# A nanobody against a bacterial plasmid stabilization protein

How can a few loops cover a surface where oily side chains sit beside charged ones? Hydrophobic groups benefit from burial, but a charge cut off from water needs a polar partner. That is the problem posed by this target, a bacterial plasmid stabilization system protein, or possibly one domain of it.

Target: MYRIVFHKLVEEDLKKIDKSDVEKIFKTIEKKLMIDPISFGKPLIGELKGCRRLRIGIYRVVYRFDGEKVLVFILKIGFRRNSEVYMEAAKRINLPKVMC

Starting nanobody: QVQLVESGGGSVQAGGSLRLSCAASGYSLRLMNVGWFRQAPGKEREGVAALTPFPFRTYYADSVKGRFTVSLDNAKNTVYLQMNSLKPEDTALYYCAAWVGVGSPGFRASDIDYWGQGTQVTVSA

This is the structural model for those sequences.
Amino acid sequence: MYRIVFHKLVEEDLKKIDKSDVEKIFKTIEKKLMIDPISFGKPLIGELKGCRRLRIGIYRVVYRFDGEKVLVFILKIGFRRNSEVYMEAAKRINLPKVMC
Amino acid sequence: QVQLVESGGGSVQAGGSLRLSCAASGYSLRLMNVGWFRQAPGKEREGVAALTPFPFRTYYADSVKGRFTVSLDNAKNTVYLQMNSLKPEDTALYYCAAWVGVGSPGFRASDIDYWGQGTQVTVSA
Repeated sequence: MYRIVFHKLVEEDLKKIDKSDVEKIFKTIEKKLMIDPISFGKPLIGELKGCRRLRIGIYRVVYRFDGEKVLVFILKIGFRRNSEVYMEAAKRINLPKVMC
Repeated sequence: QVQLVESGGGSVQAGGSLRLSCAASGYSLRLMNVGWFRQAPGKEREGVAALTPFPFRTYYADSVKGRFTVSLDNAKNTVYLQMNSLKPEDTALYYCAAWVGVGSPGFRASDIDYWGQGTQVTVSA
């Protein structure tokens, strides 16, 4: 079972999302990304090569994972609109990784 | 900056109970591992209890299992340690701790990212 580690800016992402939807996102992360981050998300290309995204209704979770350390790194949680979530996530992949 | 402030320490007779609180500011504890360490005079700081968010799991030192309960109140951004059936050997300075990553559910002081200042718990015979 994979452990989840959040980028520090994900807290700000969640403030923009209704509390009930945040709970749904967390439950989906538990049911899908903690179990099988490969099968449930789709790979991204370009600047986000090596990252994946999970669709949860109108939301998107951008993440990557490390199979050896059994970790999922959540980079961004945002709304599906005009690729905004992916552009914001691309800014985050150059920040220092969360300590593992 | 994450800041952790403990409260609820004090003196109690053996068999008594105390509830420690640790209020956090600067980041949501729901997104971190969080827990409690303690240090008795002349001893190394040791892990007592920890809570991880994903997966949600609680961890306890063998010496406190069944007596202590760690919990998190997301709305107050506060972690608690309910200590029941206290013994004189539970006397220590108790520290709130928070951290990210995999090497560290709760029991290795070297893995901790943020520490509180500590609150004293004294259990008399």

All structures and binding effects here are model predictions, not experimental findings. Numbering runs sequentially along each chain rather than following an antibody scheme.

Of the nanobody's three binding loops, CDR1 initially lies against the target's helices around Glu11 and Phe26. CDR2 reaches target Ile4, Phe6 and Met34, while CDR3 meets target Arg3 and Val98. Each trial makes one mutation in the template, meaning the best design so far.

## CDR1 and CDR2

Q: Trial 1 makes Pro55Arg in CDR2. Is the binder predicted to be weaker?

A: Yes, weaker. Pro55 rests against target Met1 and Met34, whereas arginine finds no lasting partner. The binder shifts, making some new contacts but losing others, including its Asn33 hydrogen bond to target Arg3. Proline's rigid ring may help shape the loop.

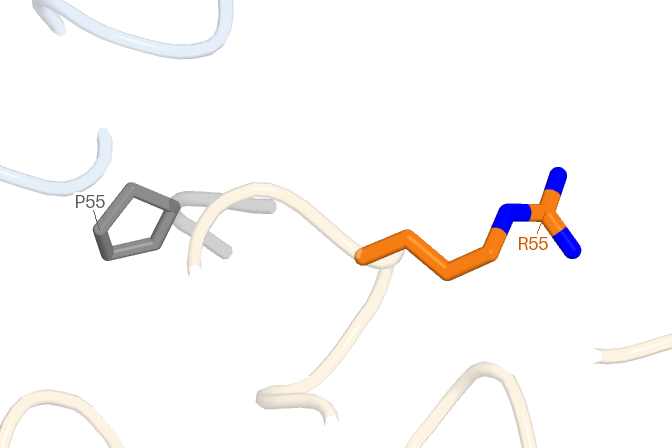
Pro55Arg, with the old binder laid onto the new pose, the old side chain gray and the new one orange; target residues, blue in close-ups, are too distant to appear. Here and below, any dashes link polar atoms that lie close in one sampled model; the discussion ignores those that don't recur across predictions.

Q: Trial 2 makes Arg30Ser in CDR1. Is the predicted effect on affinity positive, negative or null?

A: Negative. Arg30 forms a salt bridge with target Glu23 and leans on Phe26. Serine has neither the charge nor the reach for that role, a plausible explanation, although the variant cannot be placed reliably on the target.

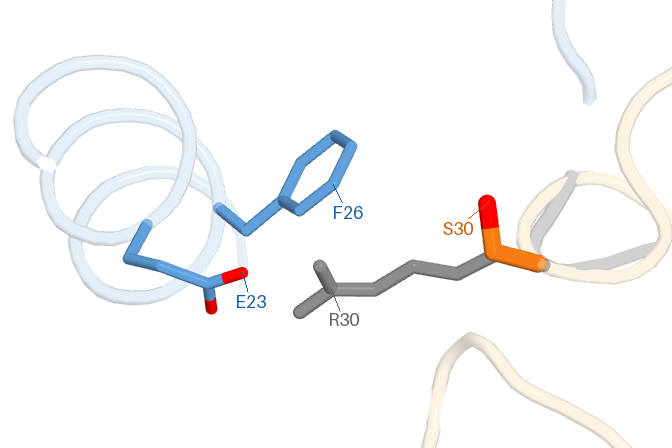
Arg30Ser, laid onto the earlier design's pose, with target Glu23 and Phe26.

Q: What does Gly26Tyr, in trial 3, do to predicted binding strength?

A: It is essentially unaffected. Glycine and tyrosine alike only graze target Glu11, so the added ring finds little to do at this edge of CDR1. Binder Asn33 and Val102 lose their contacts with target Arg3 at no evident cost.

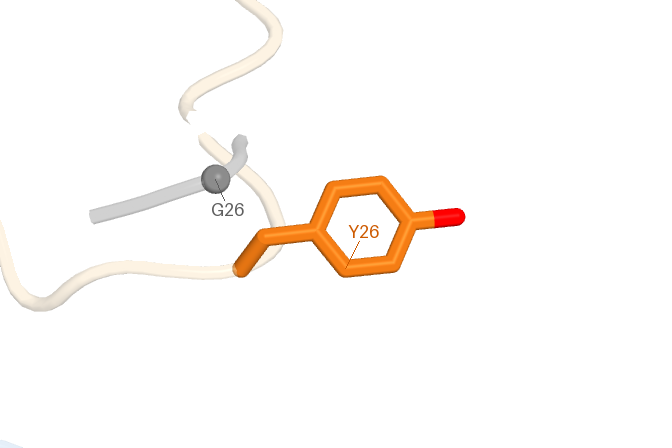
Gly26Tyr, with no target residue close enough to draw.

Q: Does Thr52Ser in CDR2, trial 4, give a weaker binder in the prediction?

A: Not weaker, just about equivalent. Threonine brushes target Arg3, and serine, a methyl group smaller, has no regular contact. Binder Ser28 gains a hydrogen bond to target Glu11, but the starting design remains the template.

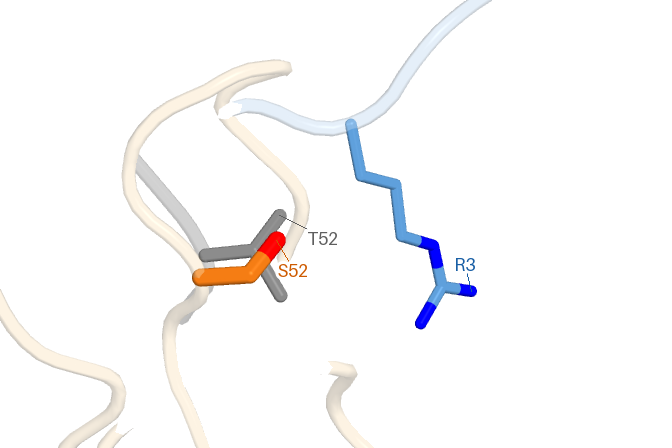
Thr52Ser beside target Arg3.

## The base of CDR3 and the flank of CDR2

Q: Trial 5 makes Trp99Ala in CDR3. Is the computed effect on affinity positive, negative or null?

A: Positive, and this variant becomes the template. Neither residue holds on to the target, but the binder settles differently. Its Ser28 gains a hydrogen bond to target Glu11, and its Arg30 gains a salt bridge to Glu11 and contact with Leu14. Binder Asn33 lets go of target Arg3, and Pro55 leaves Met1 and Met34. Removing the bulky indole may let the loops seat better.

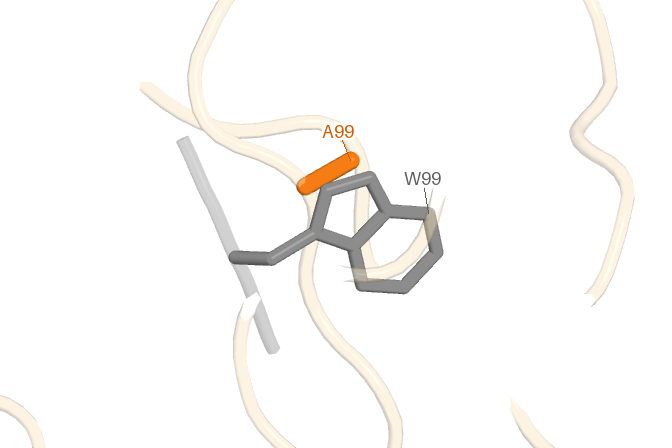
Trp99Ala, with no target residue within drawing range.

Q: How does Thr52Leu, in trial 6, affect predicted binding strength?

A: It increases greatly, and the new template carries Leu52 with Ala99. Position 52 has no stable target contact before or after. Binder Leu31 gains contact with target Leu14, while Pro55 eases away from target Glu30. These small changes hardly explain so large a gain; perhaps leucine supports the loops from within, as the smaller threonine and serine cannot.

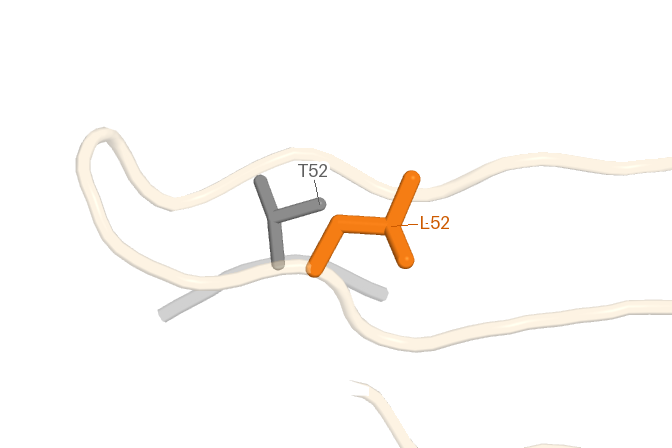
Thr52Leu, with no target residue near enough to show.

## Along CDR3

Q: Would Gly101Pro, in trial 7, be expected to weaken binding?

A: Yes, greatly. Gly101 skims target Arg3, Ile4 and Val5, and proline still skims Arg3 and Ile4. However, the pose moves, separating binder Leu31 from target Leu14 and framework Asn74 from target Glu11. The loop may need glycine's small size or backbone freedom beside this target strand.

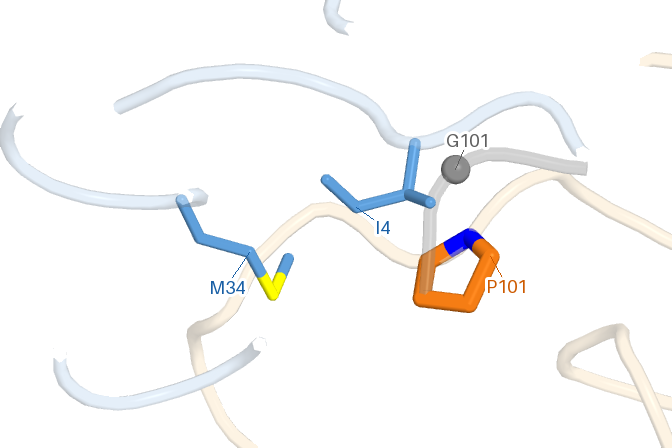
Gly101Pro, with the old binder laid onto the new pose, near target Ile4 and Met34.

Q: Trial 8 makes Asp111Glu. Is its predicted effect positive, negative or null?

A: About null, so the template stays. The mutation lengthens an acidic side chain that engages no target residue in either form. The hydrogen bond from binder Asn74 to target Glu11 disappears, suggesting that this bond is dispensable.

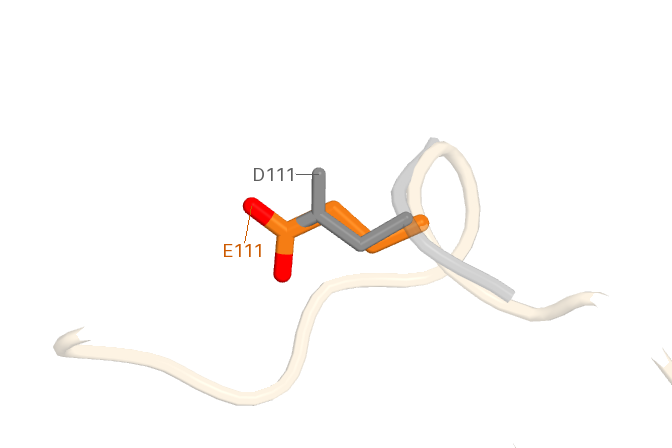
Asp111Glu, with no target residue close enough to appear.

Q: What is the impact of Val100Pro, in trial 9, on computed binding strength?

A: It decreases sharply. Val100 makes a hydrophobic contact with target Val98. Proline is also nonpolar, but it restricts the backbone and removes an amide hydrogen, which may distort CDR3. The variant's position on the target is too uncertain to confirm this.

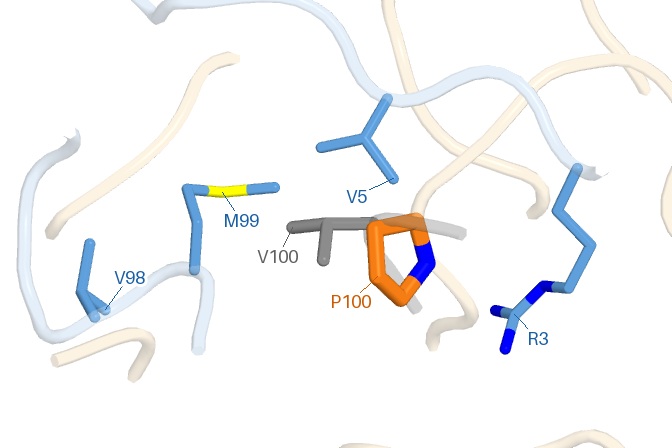
Val100Pro among target Arg3, Val5, Val98 and Met99.

Q: Trial 10 makes Val102Ser. Does the model predict a weaker binder?

A: Yes, much weaker. Val102 both hydrogen-bonds to target Ile4, backbone to backbone, and nestles against it. Serine keeps the bond but loses the nonpolar contact, so backbone pairing alone appears insufficient. Binder Leu31 also parts from target Glu11, and Phe54 from target Ile29.

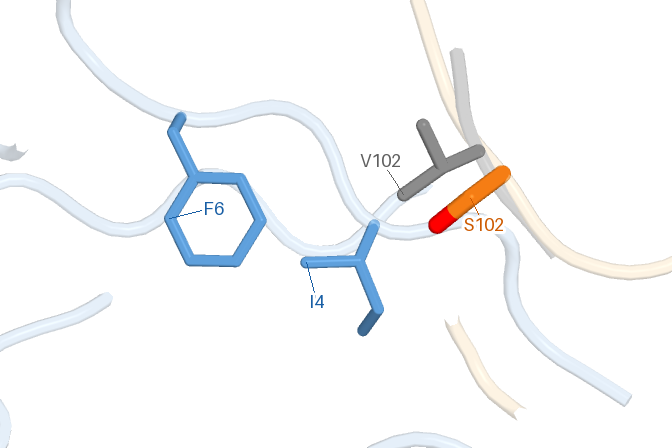
Val102Ser beside target Ile4 and Phe6.

Q: For Ile112Tyr, in trial 11, is the expected effect on affinity positive, negative or null?

A: Strongly negative. Neither side chain stays in touch with the target. Binder Phe54 gains contact with target Ile4, but Leu31 loses target Leu14. The contacts leave the size of the drop unexplained, though the larger ring might disturb the binder's own packing.

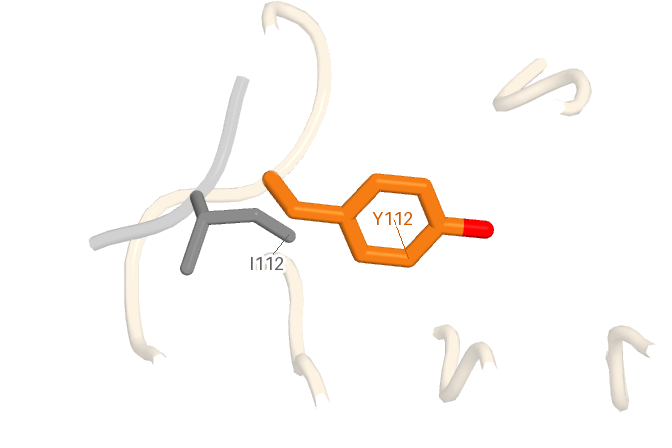
Ile112Tyr, with no target residue in drawing range.

## The helical face and its rim

Q: Trial 12 makes Leu31Ile in CDR1. What happens to predicted binding strength?

A: It falls steeply. Leu31 fits against target Phe6, Glu11 and Leu14, while isoleucine keeps only Phe6. Binder Asn74 loses its bond to Glu11 too. The two side chains are isomers, but isoleucine branches nearer the backbone, so shape probably matters here as well as hydrophobicity.

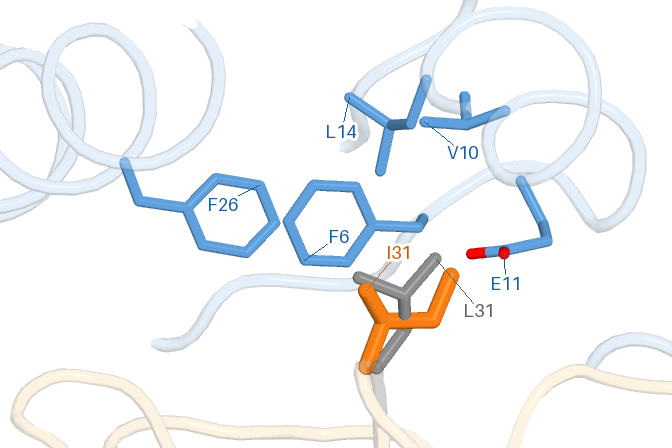
Leu31Ile with target Phe6, Val10, Glu11, Leu14 and Phe26.

Q: Is Pro55His, in trial 13, predicted to make the binder weaker?

A: Yes, weaker. In this template Pro55 only brushes target Glu30, and histidine makes no lasting contact. Binder Phe56 gains target Glu23, but Tyr27 loses target Phe6 and Leu31 loses Leu14. Together with the arginine result, this suggests that proline serves mainly to shape CDR2.

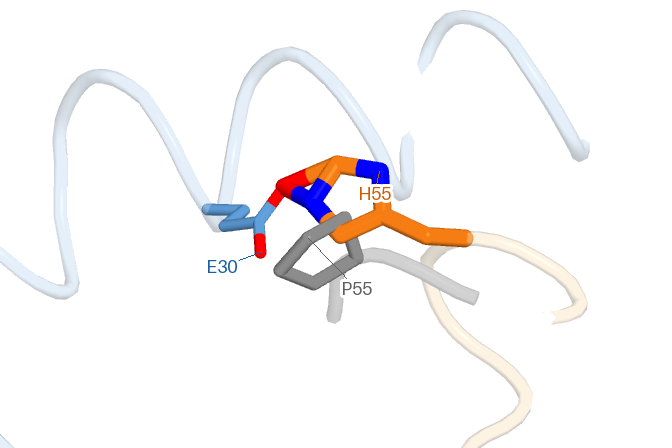
Pro55His, with the old binder laid onto the new pose, near target Glu30.

Q: Trial 14 makes Ser104Trp in CDR3. Is the modelled effect on affinity positive, negative or null?

A: Negative, by a wide margin. Serine lightly touches target Arg3, while tryptophan finds no steady partner, and binder Leu31 again slips from target Leu14. The large ring may disrupt the loop, but the contacts give no direct explanation.

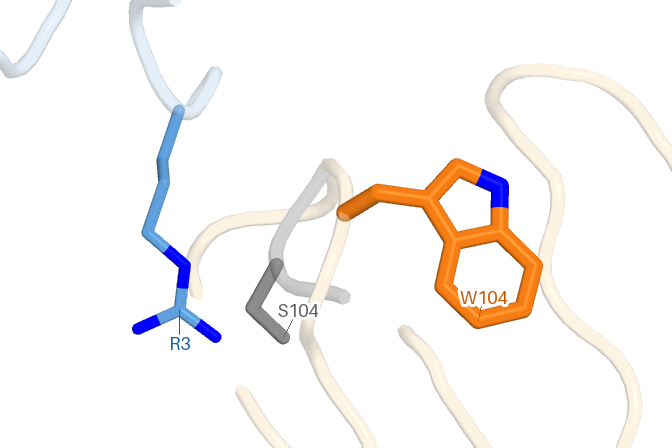
Ser104Trp near target Arg3.

Q: How does predicted binding strength respond to Tyr114Thr, in trial 15?

A: It hardly changes, and the template is kept. Tyr114, at the end of CDR3, lies against target Val98. The shorter threonine gives up that contact, which therefore seems to contribute little.

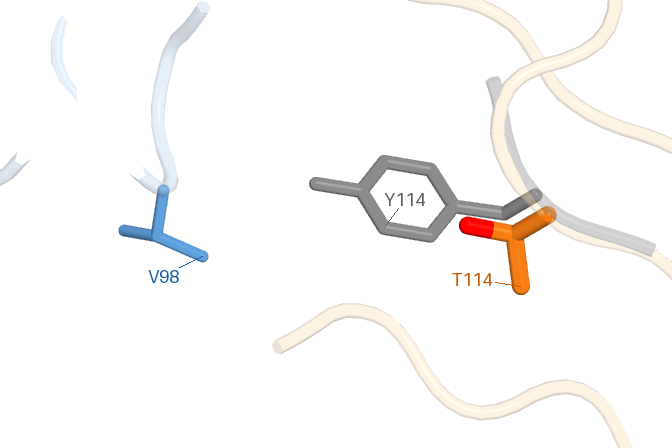
Tyr114Thr near target Val98.

## Around the target's Glu11, Val98, first strand and aromatic patch

Q: Trial 16 makes Ser28Lys in CDR1. Should we expect a weaker binder?

A: Yes, the predicted binding is far weaker. Ser28 hydrogen-bonds to target Glu11. Lysine still touches that glutamate but forms neither a hydrogen bond nor a salt bridge. Binder Arg30 and Leu31 both lose target Leu14, and Leu31 loses Glu11. Despite its complementary charge, lysine seems too long to let CDR1 sit close.

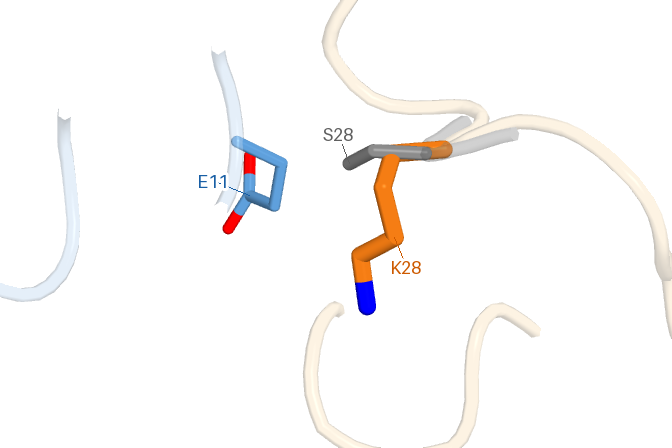
Ser28Lys beside target Glu11.

Q: Is the predicted effect of Tyr114Pro, in trial 17, positive, negative or null?

A: Heavily negative, and no dependable pose emerges. Losing tyrosine's contact with target Val98 is an unlikely cause, since threonine loses it harmlessly. More probably, proline disturbs the backbone where CDR3 rejoins the framework.

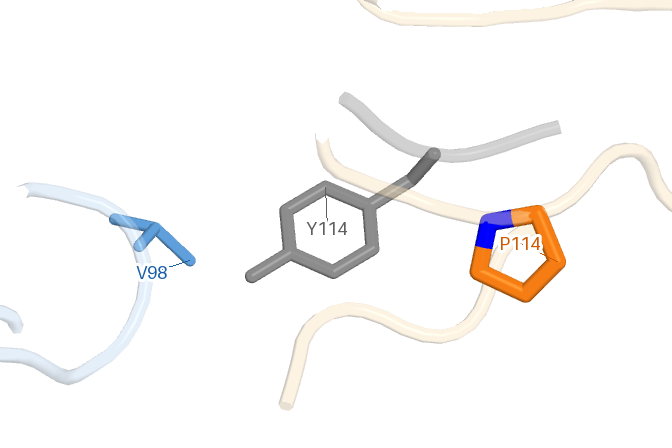
Tyr114Pro, laid onto the earlier design's pose, with target Val98.

Q: What does Gly101Asp, in trial 18, do to computed binding strength?

A: It drops a long way. Where glycine only skims the target's strand, aspartate presses against Arg3 and Val5 and forms a salt bridge with Arg3. Yet binder Tyr27 loses target Phe6, Phe54 loses Glu30, and Asn74 loses Glu11. As with proline, replacing glycine appears to upset the wider fit, and the new ion pair does not compensate.

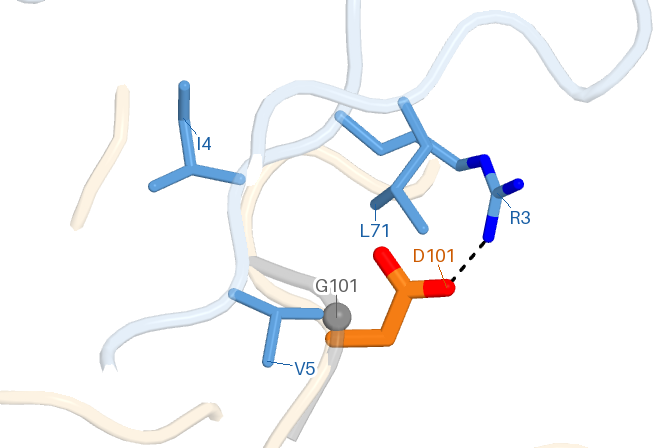
Gly101Asp with target Arg3, Ile4, Val5 and Leu71.

Q: Trial 19 makes Phe54Tyr in CDR2. Is the binder predicted to be weaker?

A: Yes, far weaker. Phe54 sits among target Phe6, Phe26, Ile29, Glu30 and Met34, whereas tyrosine retains only Phe26. Its hydroxyl is probably costly to bury in this largely hydrophobic patch. CDR3 gains contacts with target Arg3 and Phe6, including a salt bridge from Asp113 to Arg3. However, binder Ser28 and Asn74 lose their bonds to target Glu11, and Leu31 loses Leu14.

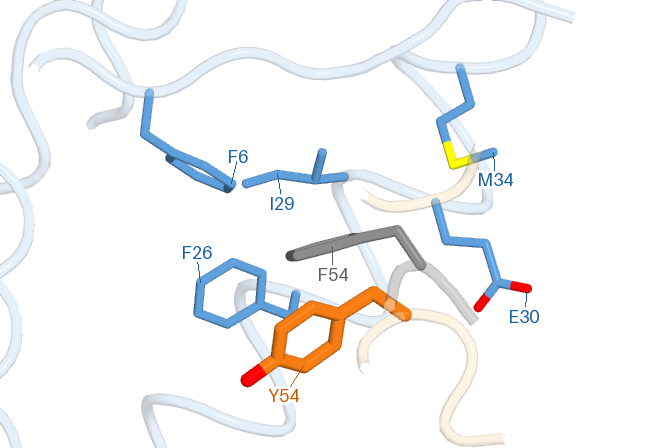
Phe54Tyr among target Phe6, Phe26, Ile29, Glu30 and Met34.

## The interface as a whole

The best design is the template from trial 6, carrying Thr52Leu and Trp99Ala. It is predicted to bind far better than the starting nanobody, with a confidently modelled interface.

Final nanobody: QVQLVESGGGSVQAGGSLRLSCAASGYSLRLMNVGWFRQAPGKEREGVAALLPFPFRTYYADSVKGRFTVSLDNAKNTVYLQMNSLKPEDTALYYCAAAVGVGSPGFRASDIDYWGQGTQVTVSA

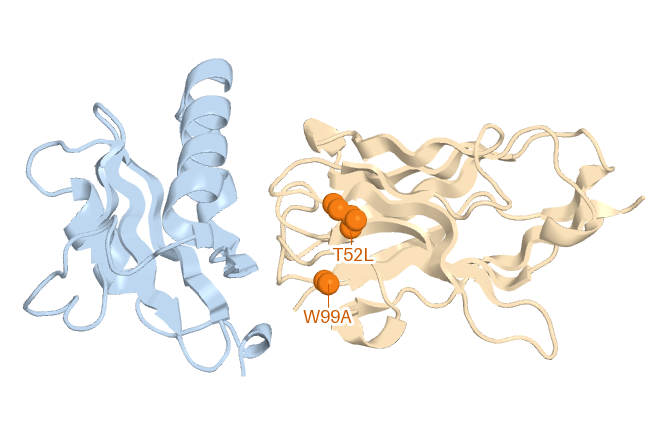
The final complex, with the target pale blue, the binder pale orange and the side chains that differ from the start as orange spheres.

The predictions favor well-fitted hydrophobic side chains at the core: binder Phe54 in the patch around target Phe6 and Phe26, Leu31 against target Phe6 and Leu14, and Val102 against target Ile4. The Leu31 contact with Leu14 disappears in many of the variants predicted to be weaker. Binder Tyr27 adds contact with target Phe6 and Lys8, and Val100 with target Val98.

At target Glu11, the modelled interface uses a short hydrogen-bond donor, binder Ser28, and a long cation, Arg30. Behind the contacts, the predictions favor leucine at binder position 52, alanine at 99, proline at 55 and glycine at 101, probably for their influence on loop shape.

They disfavor added polarity at binder positions 54 and 102, altered branching at 31, a long side chain at 28, serine at 30, large rings at 104 and 112, and proline at 100, 101 or 114. On this target, preserving the close hydrophobic fit appears to matter more than adding a salt bridge to Arg3.